An arginine sits on a strand of the target, a NUDIX domain-containing protein, in a patch it shares with glutamates and aromatic side chains. The binder facing it is a nanobody, numbered sequentially along its chain rather than by an antibody scheme. Every structure here, and every gain, loss or tie in binding, is a computed estimate rather than a measurement.

Target sequence: MSEVLVVAKAYAYVTRPTSESSLLLFEHPHPDKGIQVPKGGIEDGEDPREAVVRELREETGIDAHREVSFLAEDTWEHPEKQKRYRRHFFRVTVEDSRDEWVHTVTGSGSDAGDDYRCFFADPTEVRVDADMDDYLDRL

Starting binder, the first running best: EVKLVESGGGLVQPGGSLRLSCAASGSLSSLAKMGWYRQTPGKQRDLVADILRFGLTRYGDSVKGRFTISRDNTKNTVYLQMNSLKPEDTAVYYCYGSNFSGSDYWGQGTQVTVSS

The predicted pose of the binder on its target:
Amino acid sequence: MSEVLVVAKAYAYVTRPTSESSLLLFEHPHPDKGIQVPKGGIEDGEDPREAVVRELREETGIDAHREVSFLAEDTWEHPEKQKRYRRHFFRVTVEDSRDEWVHTVTGSGSDAGDDYRCFFADPTEVRVDADMDDYLDRL
Amino acid sequence: EVKLVESGGGLVQPGGSLRLSCAASGSLSSLAKMGWYRQTPGKQRDLVADILRFGLTRYGDSVKGRFTISRDNTKNTVYLQMNSLKPEDTAVYYCYGSNFSGSDYWGQGTQVTVSS
Repeated sequence: MSEVLVVAKAYAYVTRPTSESSLLLFEHPHPDKGIQVPKGGIEDGEDPREAVVRELREETGIDAHREVSFLAEDTWEHPEKQKRYRRHFFRVTVEDSRDEWVHTVTGSGSDAGDDYRCFFADPTEVRVDADMDDYLDRL
Repeated sequence: EVKLVESGGGLVQPGGSLRLSCAASGSLSSLAKMGWYRQTPGKQRDLVADILRFGLTRYGDSVKGRFTISRDNTKNTVYLQMNSLKPEDTAVYYCYGSNFSGSDYWGQGTQVTVSS
């Protein structure tokens, strides 16, 4: 029997005070990956709140925020692989005037160096990848 | 229903220029992404250029500096200005659109032939 890998992850629902119905999303450059929210692995001993801020900076270049609040925590089973994510969802409020931009991912993960095309949009009109939109009703 | 209609293809000599146009019809709450792919026989479609709703552009490496993509959201139309054309640019050019909603839209394609 294969062992099930459990990975702790933090997810950011990023909004702006001037348009709370718009959510920060990005287009992954790999064609098999869909539209996503900023997210990434929580390191050993790292506070999930600190992780979500770090991942937001690494994946989108946003390094300032007004508020971070917890929304939800669950266990999500990958539909095709033998692993589970312990998911932690946060609302992150930012003041960023850009509507669309490219950010080259930083950090040491497997996506480092990828160009994410970031944009704000109504998430109810977008197919968000891998159930990352599960907790939009908590916003 | 969204339909994409291309125009502007044709035969041109090396070093010449063409301008492709593609109009989206149907529900016109503008596509989030519009652009162009091209295909030669026996190969997969390659990105030529695309452009997001507010003007963020992306170009394939082989066309950077020679091609310019633009869009007019009031007409739901995307344009590709192709300058300094080379024989290697010969292909069928397909208009492409997406709302990121899981459905993508493709035009029927227009032939561009660069030959002396």

Problem: Binder leucine 52, in CDR2, rests against target Glu100 and Arg117. Is predicted binding impaired by mutating it to arginine?

Solution: Yes, severely. The candidate has no reliable docked position. A long, positive side chain probably crowds Arg117 and is repelled by it.

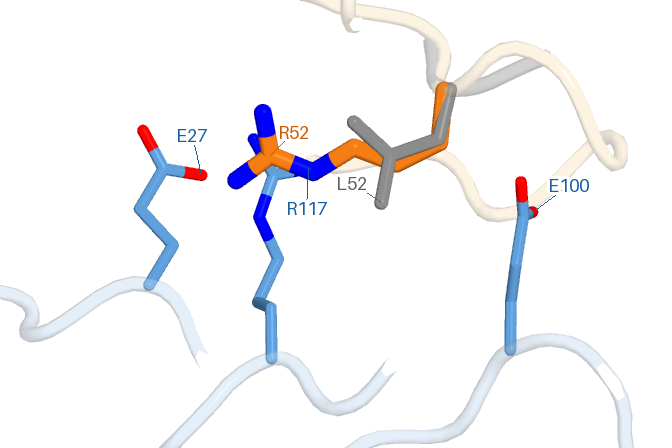
Leucine 52 to arginine, laid onto the earlier pose by target Glu27, Glu100 and Arg117, with the old side chain gray, the new one orange and target residues blue. Dashes in these pictures mark polar contacts in a single prediction; the text goes by what most predictions agree on, which may be fewer bonds.

Problem: Binder Lys33, in CDR1, forms a salt bridge with target Glu27, while the backbones of binder Phe54 and Gly55 hydrogen-bond to target Glu100. Is a candidate with lysine 33 to leucine, leucine 52 to proline, phenylalanine 54 to proline and glycine 55 to aspartate predicted to bind more strongly or weakly than the running best?

Solution: Far more weakly, with no dependable pose. Leucine cannot form the salt bridge, proline lacks a backbone NH, and aspartate may repel Glu100; any could contribute.

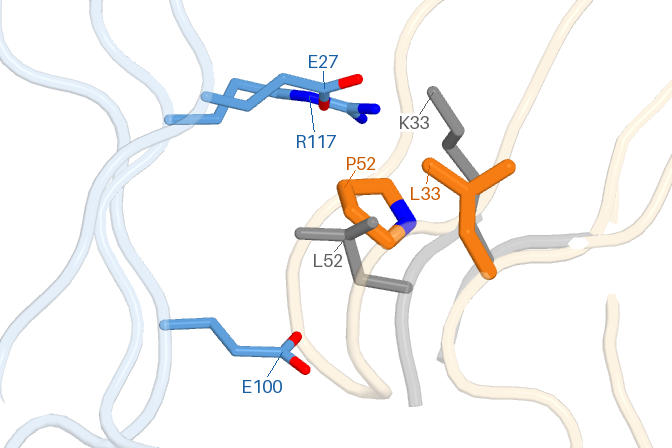
Lysine 33 to leucine and leucine 52 to proline, overlaid on the earlier pose near target Glu27, Glu100 and Arg117.

Problem: Binder Leu56 lies against target Glu100, Trp101, Val102 and Arg117, which binder Arg58 also touches. In CDR3, Phe100 meets target Glu27, Ile35, Phe119 and Val126, and Ser101 grazes Glu125 and Arg127. What would you anticipate from leucine 56 to valine, arginine 58 to asparagine, phenylalanine 100 to leucine and serine 101 to glycine?

Solution: A steep predicted decline, and no convincing complex. Shrinking all these side chains together may remove too much contact.

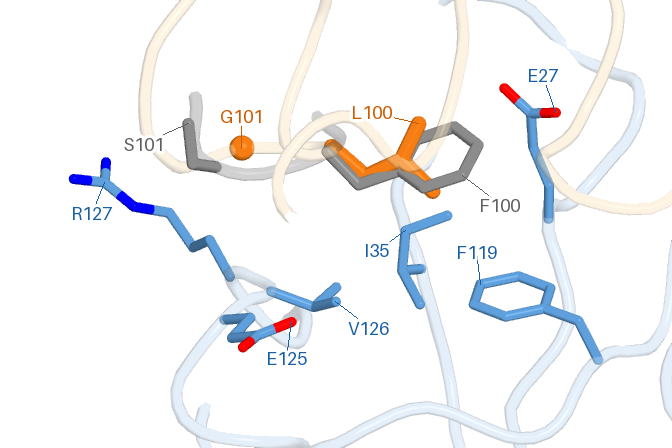
Phenylalanine 100 to leucine and serine 101 to glycine, with target Phe119, Glu125, Val126 and Arg127.

Problem: Besides its ring contacts, binder Phe100 pairs its backbone with that of target Arg127. By your best estimate, does phenylalanine 100 to arginine strengthen, weaken or preserve binding?

Solution: It weakens it greatly, by this estimate, leaving the pose uncertain. A positive charge is probably ill suited to oily Ile35, Phe119 and Val126, with Arg127 close by.

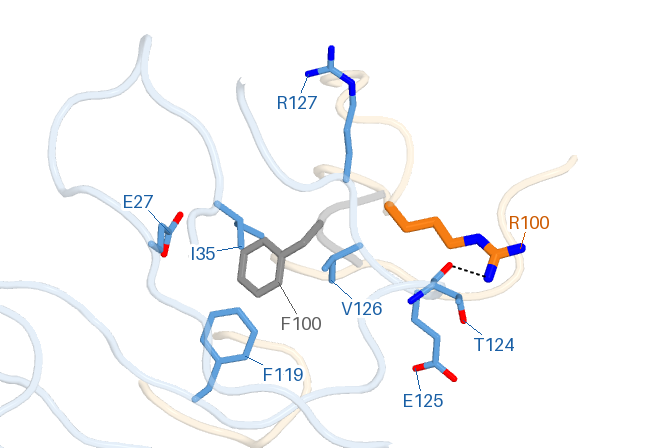
Phenylalanine 100 to arginine among target Ile35, Phe119, Val126 and Arg127.

Problem: Binder Asn99 only brushes target Glu125, whereas Leu52, Leu56 and Phe100 supply nonpolar contact. Are leucine 52 to arginine, leucine 56 to serine, asparagine 99 to glycine and phenylalanine 100 to tyrosine together likely to strengthen binding?

Solution: No, they are predicted to weaken it sharply, and no trustworthy pose emerges. The arginine is very damaging alone, so this says little about its companions.

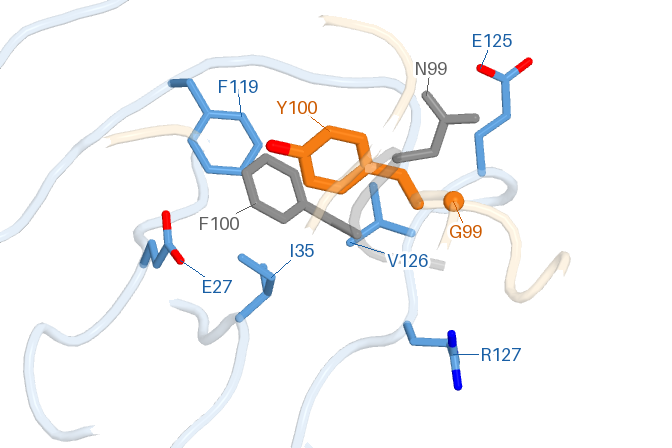
Phenylalanine 100 to tyrosine and asparagine 99 to glycine, near target Phe119, Glu125 and Val126.

Problem: Binder Arg53 bonds through its backbone to target Glu100, Arg58 leans on Arg117, and Asn99 and Ser101 skim Glu125. If the binder carries arginine 53 to leucine, arginine 58 to tyrosine, asparagine 99 to tyrosine and serine 101 to glutamine, does predicted binding get stronger?

Solution: No, it weakens instead. Leu53 keeps the backbone bond, Tyr99 stays marginal, and Gln101 gains a hydrogen bond to the Glu125 backbone. But Tyr58 hardly reaches Arg117 and binder Leu56 slips off it, which may outweigh that gain.

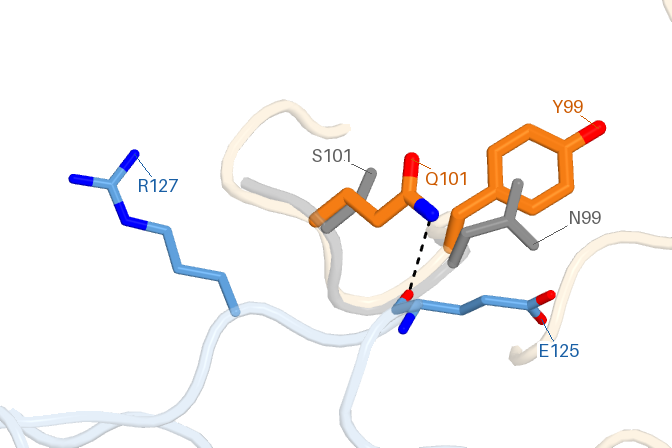
Serine 101 to glutamine and asparagine 99 to tyrosine beside target Glu125 and Arg127.

Problem: Is predicted binding impaired by leucine 52 to tyrosine, at the position touching target Glu100 and Arg117?

Solution: Yes, heavily, and the binder cannot be placed with confidence. Tyrosine is uncharged, so bulk alone may be enough to spoil this spot.

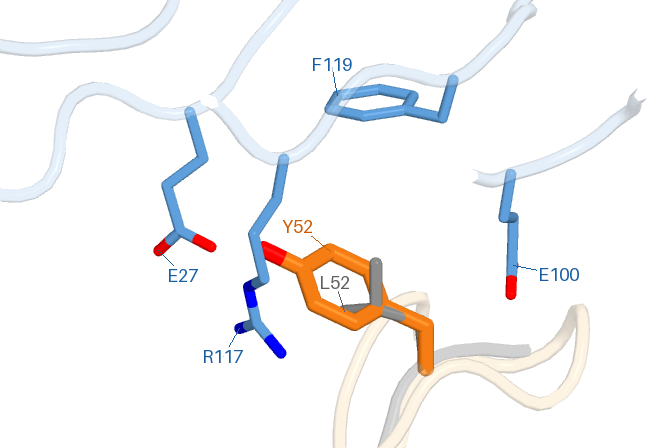
Leucine 52 to tyrosine, superimposed on the earlier pose with target Glu27, Glu100, Arg117 and Phe119.

Problem: Binder Lys33 and Asp50 form salt bridges with target Glu27 and Arg117 respectively; Gly55 bonds to Glu100 and Asn99 brushes Glu125. Is a candidate with lysine 33 to leucine, aspartate 50 to glutamate, glycine 55 to lysine and asparagine 99 to tyrosine a stronger or weaker binder than the running best?

Solution: Much weaker, as modelled, with no settled pose. Removing the charge at 33 while lengthening the acid at 50 may upset the pairing, though neither is tested alone.

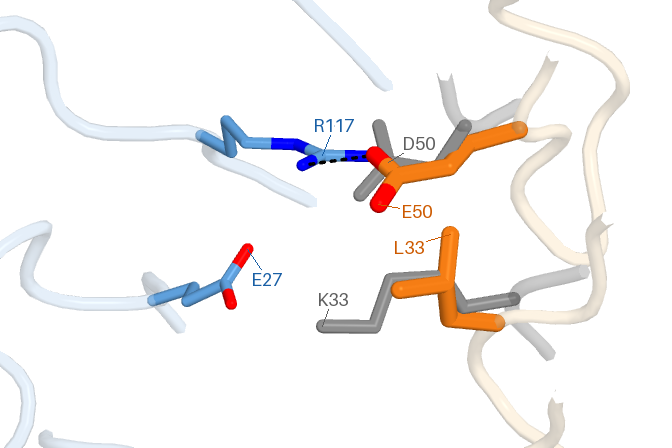
Lysine 33 to leucine and aspartate 50 to glutamate, facing target Glu27 and Arg117.

Problem: Binder Lys33 pairs with target Glu27, Leu52 and Arg58 contact Arg117, and Gly102 just reaches Arg127. What would you anticipate from lysine 33 to glycine, leucine 52 to phenylalanine, arginine 58 to aspartate and glycine 102 to histidine?

Solution: A large computed decline, without a credible pose. Aspartate might seem a natural partner for Arg117, but it arrives with a deleted lysine side chain and another ring at 52, both plausible liabilities.

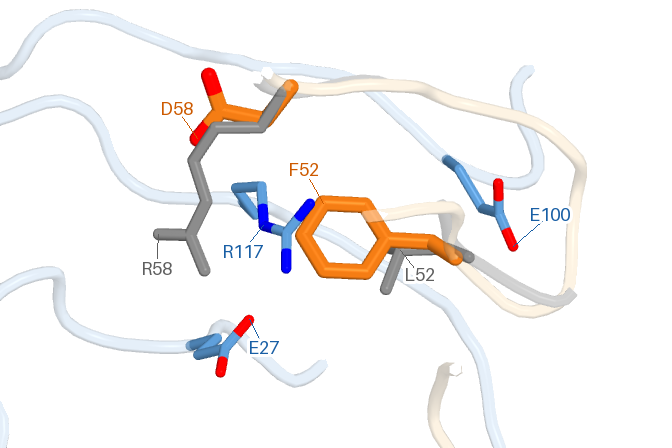
Leucine 52 to phenylalanine and arginine 58 to aspartate, set onto the earlier pose by target Glu27, Glu100 and Arg117.

Problem: Binder Phe54 lies on target Asp99 and Glu100, Gly55 bonds to Glu100, Thr57 has no lasting contact, and Phe100 nestles by Phe119 and Val126. What is your estimate for phenylalanine 54 to isoleucine, glycine 55 to serine, threonine 57 to isoleucine and phenylalanine 100 to tyrosine?

Solution: They strengthen binding, by this estimate, and all carry forward in the new running best. Ile54 and Ser55 keep their backbone bonds to Glu100, and the serine hydroxyl adds its own. Ile57 grazes Arg117, while Tyr100 retains Val126 and the Arg127 backbone pairing.

Nearby, binder Leu52 shifts from Glu100 toward Glu27 and Phe119, Arg53 trades its backbone bond to Glu100 for a salt bridge, and Leu56 loses its backbone bond to that glutamate. A better seated CDR2 may explain the gain, but no single mutation can claim it.

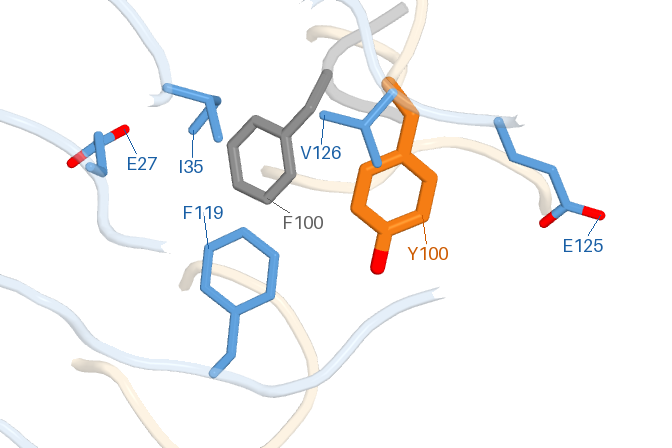
Phenylalanine 100 to tyrosine, with target Glu27, Ile35, Phe119, Glu125 and Val126.

Problem: Binder Leu52 now sits against target Glu27, Arg117 and Phe119. Is leucine 52 to glutamate likely to strengthen binding?

Solution: No, it probably weakens it badly, and no firm pose is found. Although it could attract Arg117, the acid would also face Glu27. With arginine and tyrosine faring poorly too, the position seems to need a compact nonpolar side chain.

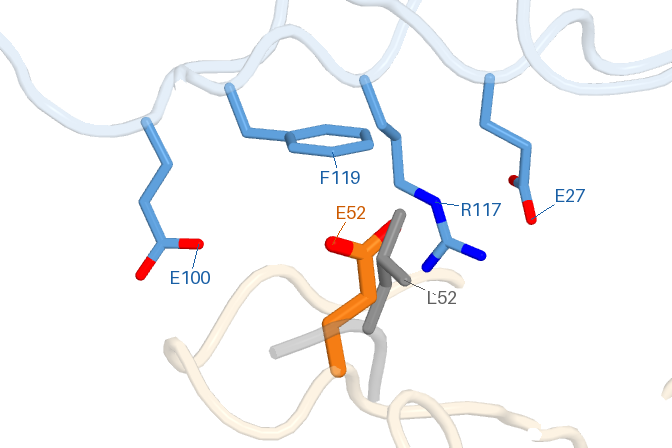
Leucine 52 to glutamate, placed on the earlier pose among target Glu27, Glu100, Arg117 and Phe119.

Problem: Binder Arg53 bridges to target Glu100, lies along Phe119 and hydrogen-bonds to the Phe120 backbone. If the binder carries arginine 53 to proline, does predicted binding get stronger?

Solution: No, it falls steeply, and the docking becomes unreliable. Proline cannot supply that reach or charge, and may also distort CDR2.

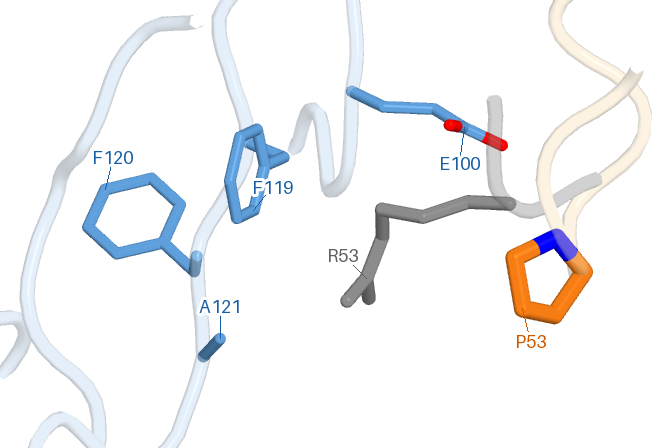
Arginine 53 to proline near target Glu100, Phe119, Phe120 and Ala121.

Problem: Binder Tyr100 touches target Val126 and pairs backbones with Arg127. Is predicted binding impaired by tyrosine 100 to leucine?

Solution: Not at all; it is enhanced, and this candidate becomes the running best. Leu100 keeps the backbone pairing but gives up the Val126 contact, so the contacts do not explain the gain. Perhaps a smaller side chain is easier to accommodate. Its earlier appearance in a poorly rated group evidently did not rule it out.

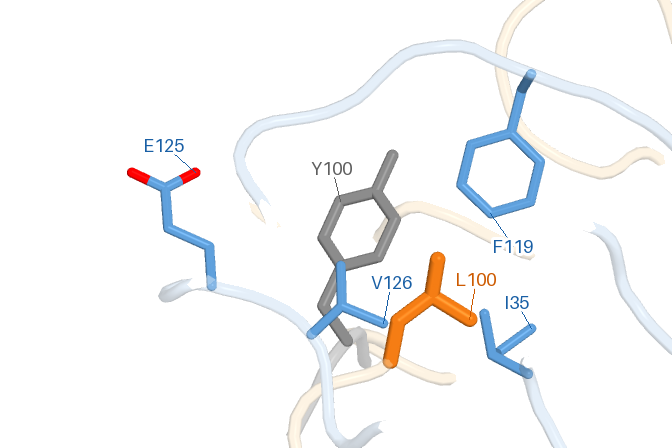
Tyrosine 100 to leucine beside target Ile35, Phe119, Glu125 and Val126.

Problem: Binder Leu56 now spans target Glu100, Trp101, Arg117 and Phe119, its backbone bonding to Arg117. Lys33 still pairs with Glu27, while Ile57 and Ser101 make only glancing contact. Is a candidate with lysine 33 to arginine, leucine 56 to valine, isoleucine 57 to alanine and serine 101 to glycine stronger or weaker than the running best?

Solution: Far weaker in prediction, with no clear pose. Valine may be too short to cover that surface, or arginine awkward near Arg117.

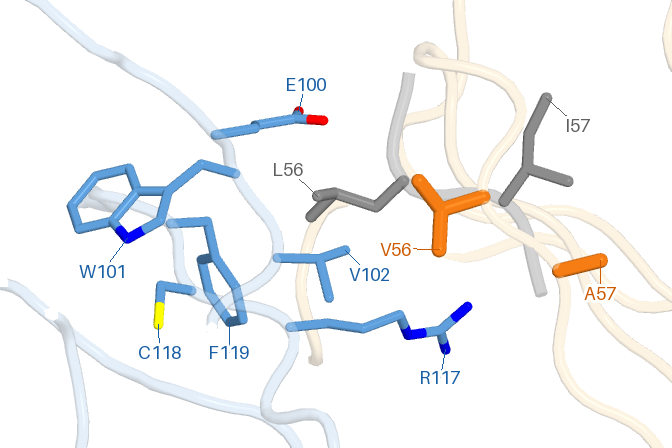
Leucine 56 to valine and isoleucine 57 to alanine, with target Glu100, Trp101, Arg117 and Phe119.

Problem: Binder Ile54 bonds to target Glu100, Leu56 reaches Trp101 and Phe119, Ser101 skims Arg127, and Arg58 now forms a salt bridge with Glu27. What would you anticipate from isoleucine 54 to phenylalanine, leucine 56 to valine, arginine 58 to aspartate and serine 101 to glycine?

Solution: A marked predicted decline. The binder docks differently, with Phe54 against Glu27, Glu100, Arg117 and Phe119, and the Gly101 backbone bonding to Arg127. Val56 and Asp58 have no stable contact, suggesting that the original side chains help hold the earlier arrangement.

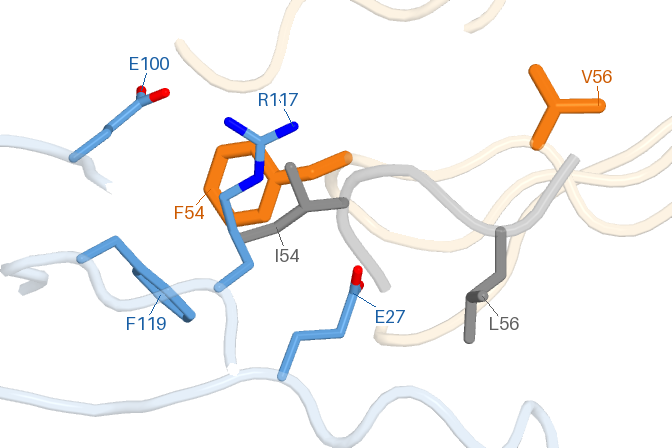
Isoleucine 54 to phenylalanine and leucine 56 to valine, with the old binder laid onto the new pose by target Glu27, Glu100, Arg117 and Phe119.

Problem: Binder Ile51 has no consistent contact with the target. Does isoleucine 51 to leucine strengthen, weaken or preserve binding?

Solution: It preserves it, by this estimate, and the running best keeps isoleucine. Leu51 merely grazes Arg117, as might be expected of a mild swap away from the contact surface.

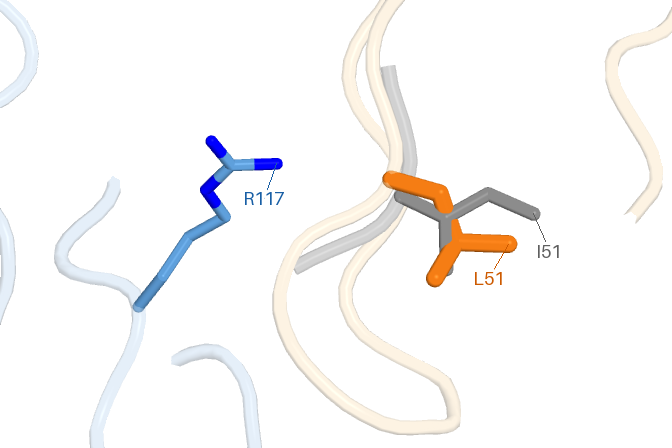
Isoleucine 51 to leucine near target Arg117.

Problem: Binder Leu100 holds target Arg127 backbone to backbone. Is leucine 100 to phenylalanine likely to strengthen binding?

Solution: No, it probably weakens it, so leucine stays. The ring keeps the backbone bond and adds contact with Phe119 and Val126, yet more contact brings no benefit. As with tyrosine, its bulk may carry a cost that the contacts do not reveal.

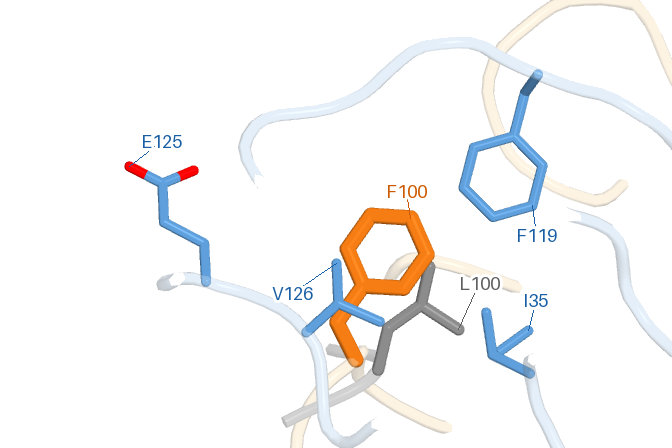
Leucine 100 to phenylalanine among target Ile35, Phe119, Glu125 and Val126.

The best design overall carries phenylalanine 54 to isoleucine, glycine 55 to serine, threonine 57 to isoleucine and phenylalanine 100 to leucine. It is predicted to bind better than the starting binder, through a confidently modelled interface.

Its sequence: EVKLVESGGGLVQPGGSLRLSCAASGSLSSLAKMGWYRQTPGKQRDLVADILRISLIRYGDSVKGRFTISRDNTKNTVYLQMNSLKPEDTAVYYCYGSNLSGSDYWGQGTQVTVSS

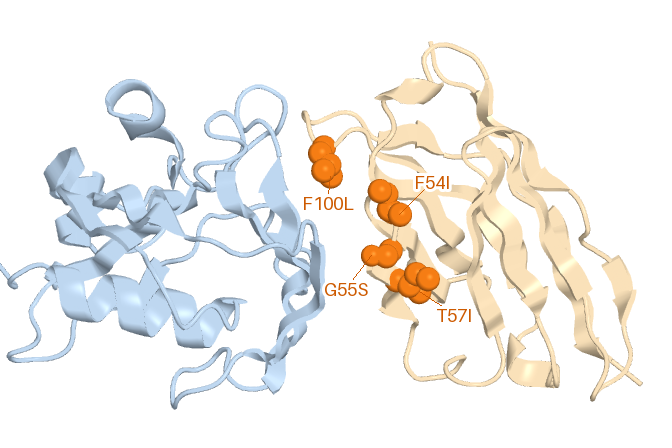
The whole final complex, target pale blue and binder pale orange, with side chains that differ from the start as orange spheres.

The predictions favor a binder whose CDR2 carries most of the interface. Leucines at 52 and 56 cover target Arg117 and Phe119, and Arg53 reaches Phe119 and the Phe120 backbone. Ile54 and Ser55 offer hydrogen bonds to target Glu100. Binder Lys33 and Arg58 pair with target Glu27, and Asp50 with Arg117, though these roles, like those at 54 to 56, are tested only in groups. At binder position 100, leucine is preferred to either aromatic tried, keeping the backbone pairing with target Arg127.

They disfavor charge or a ring at binder position 52, proline at 53 and arginine at 100, along with combinations that shorten Leu56 or replace Lys33 or Arg58.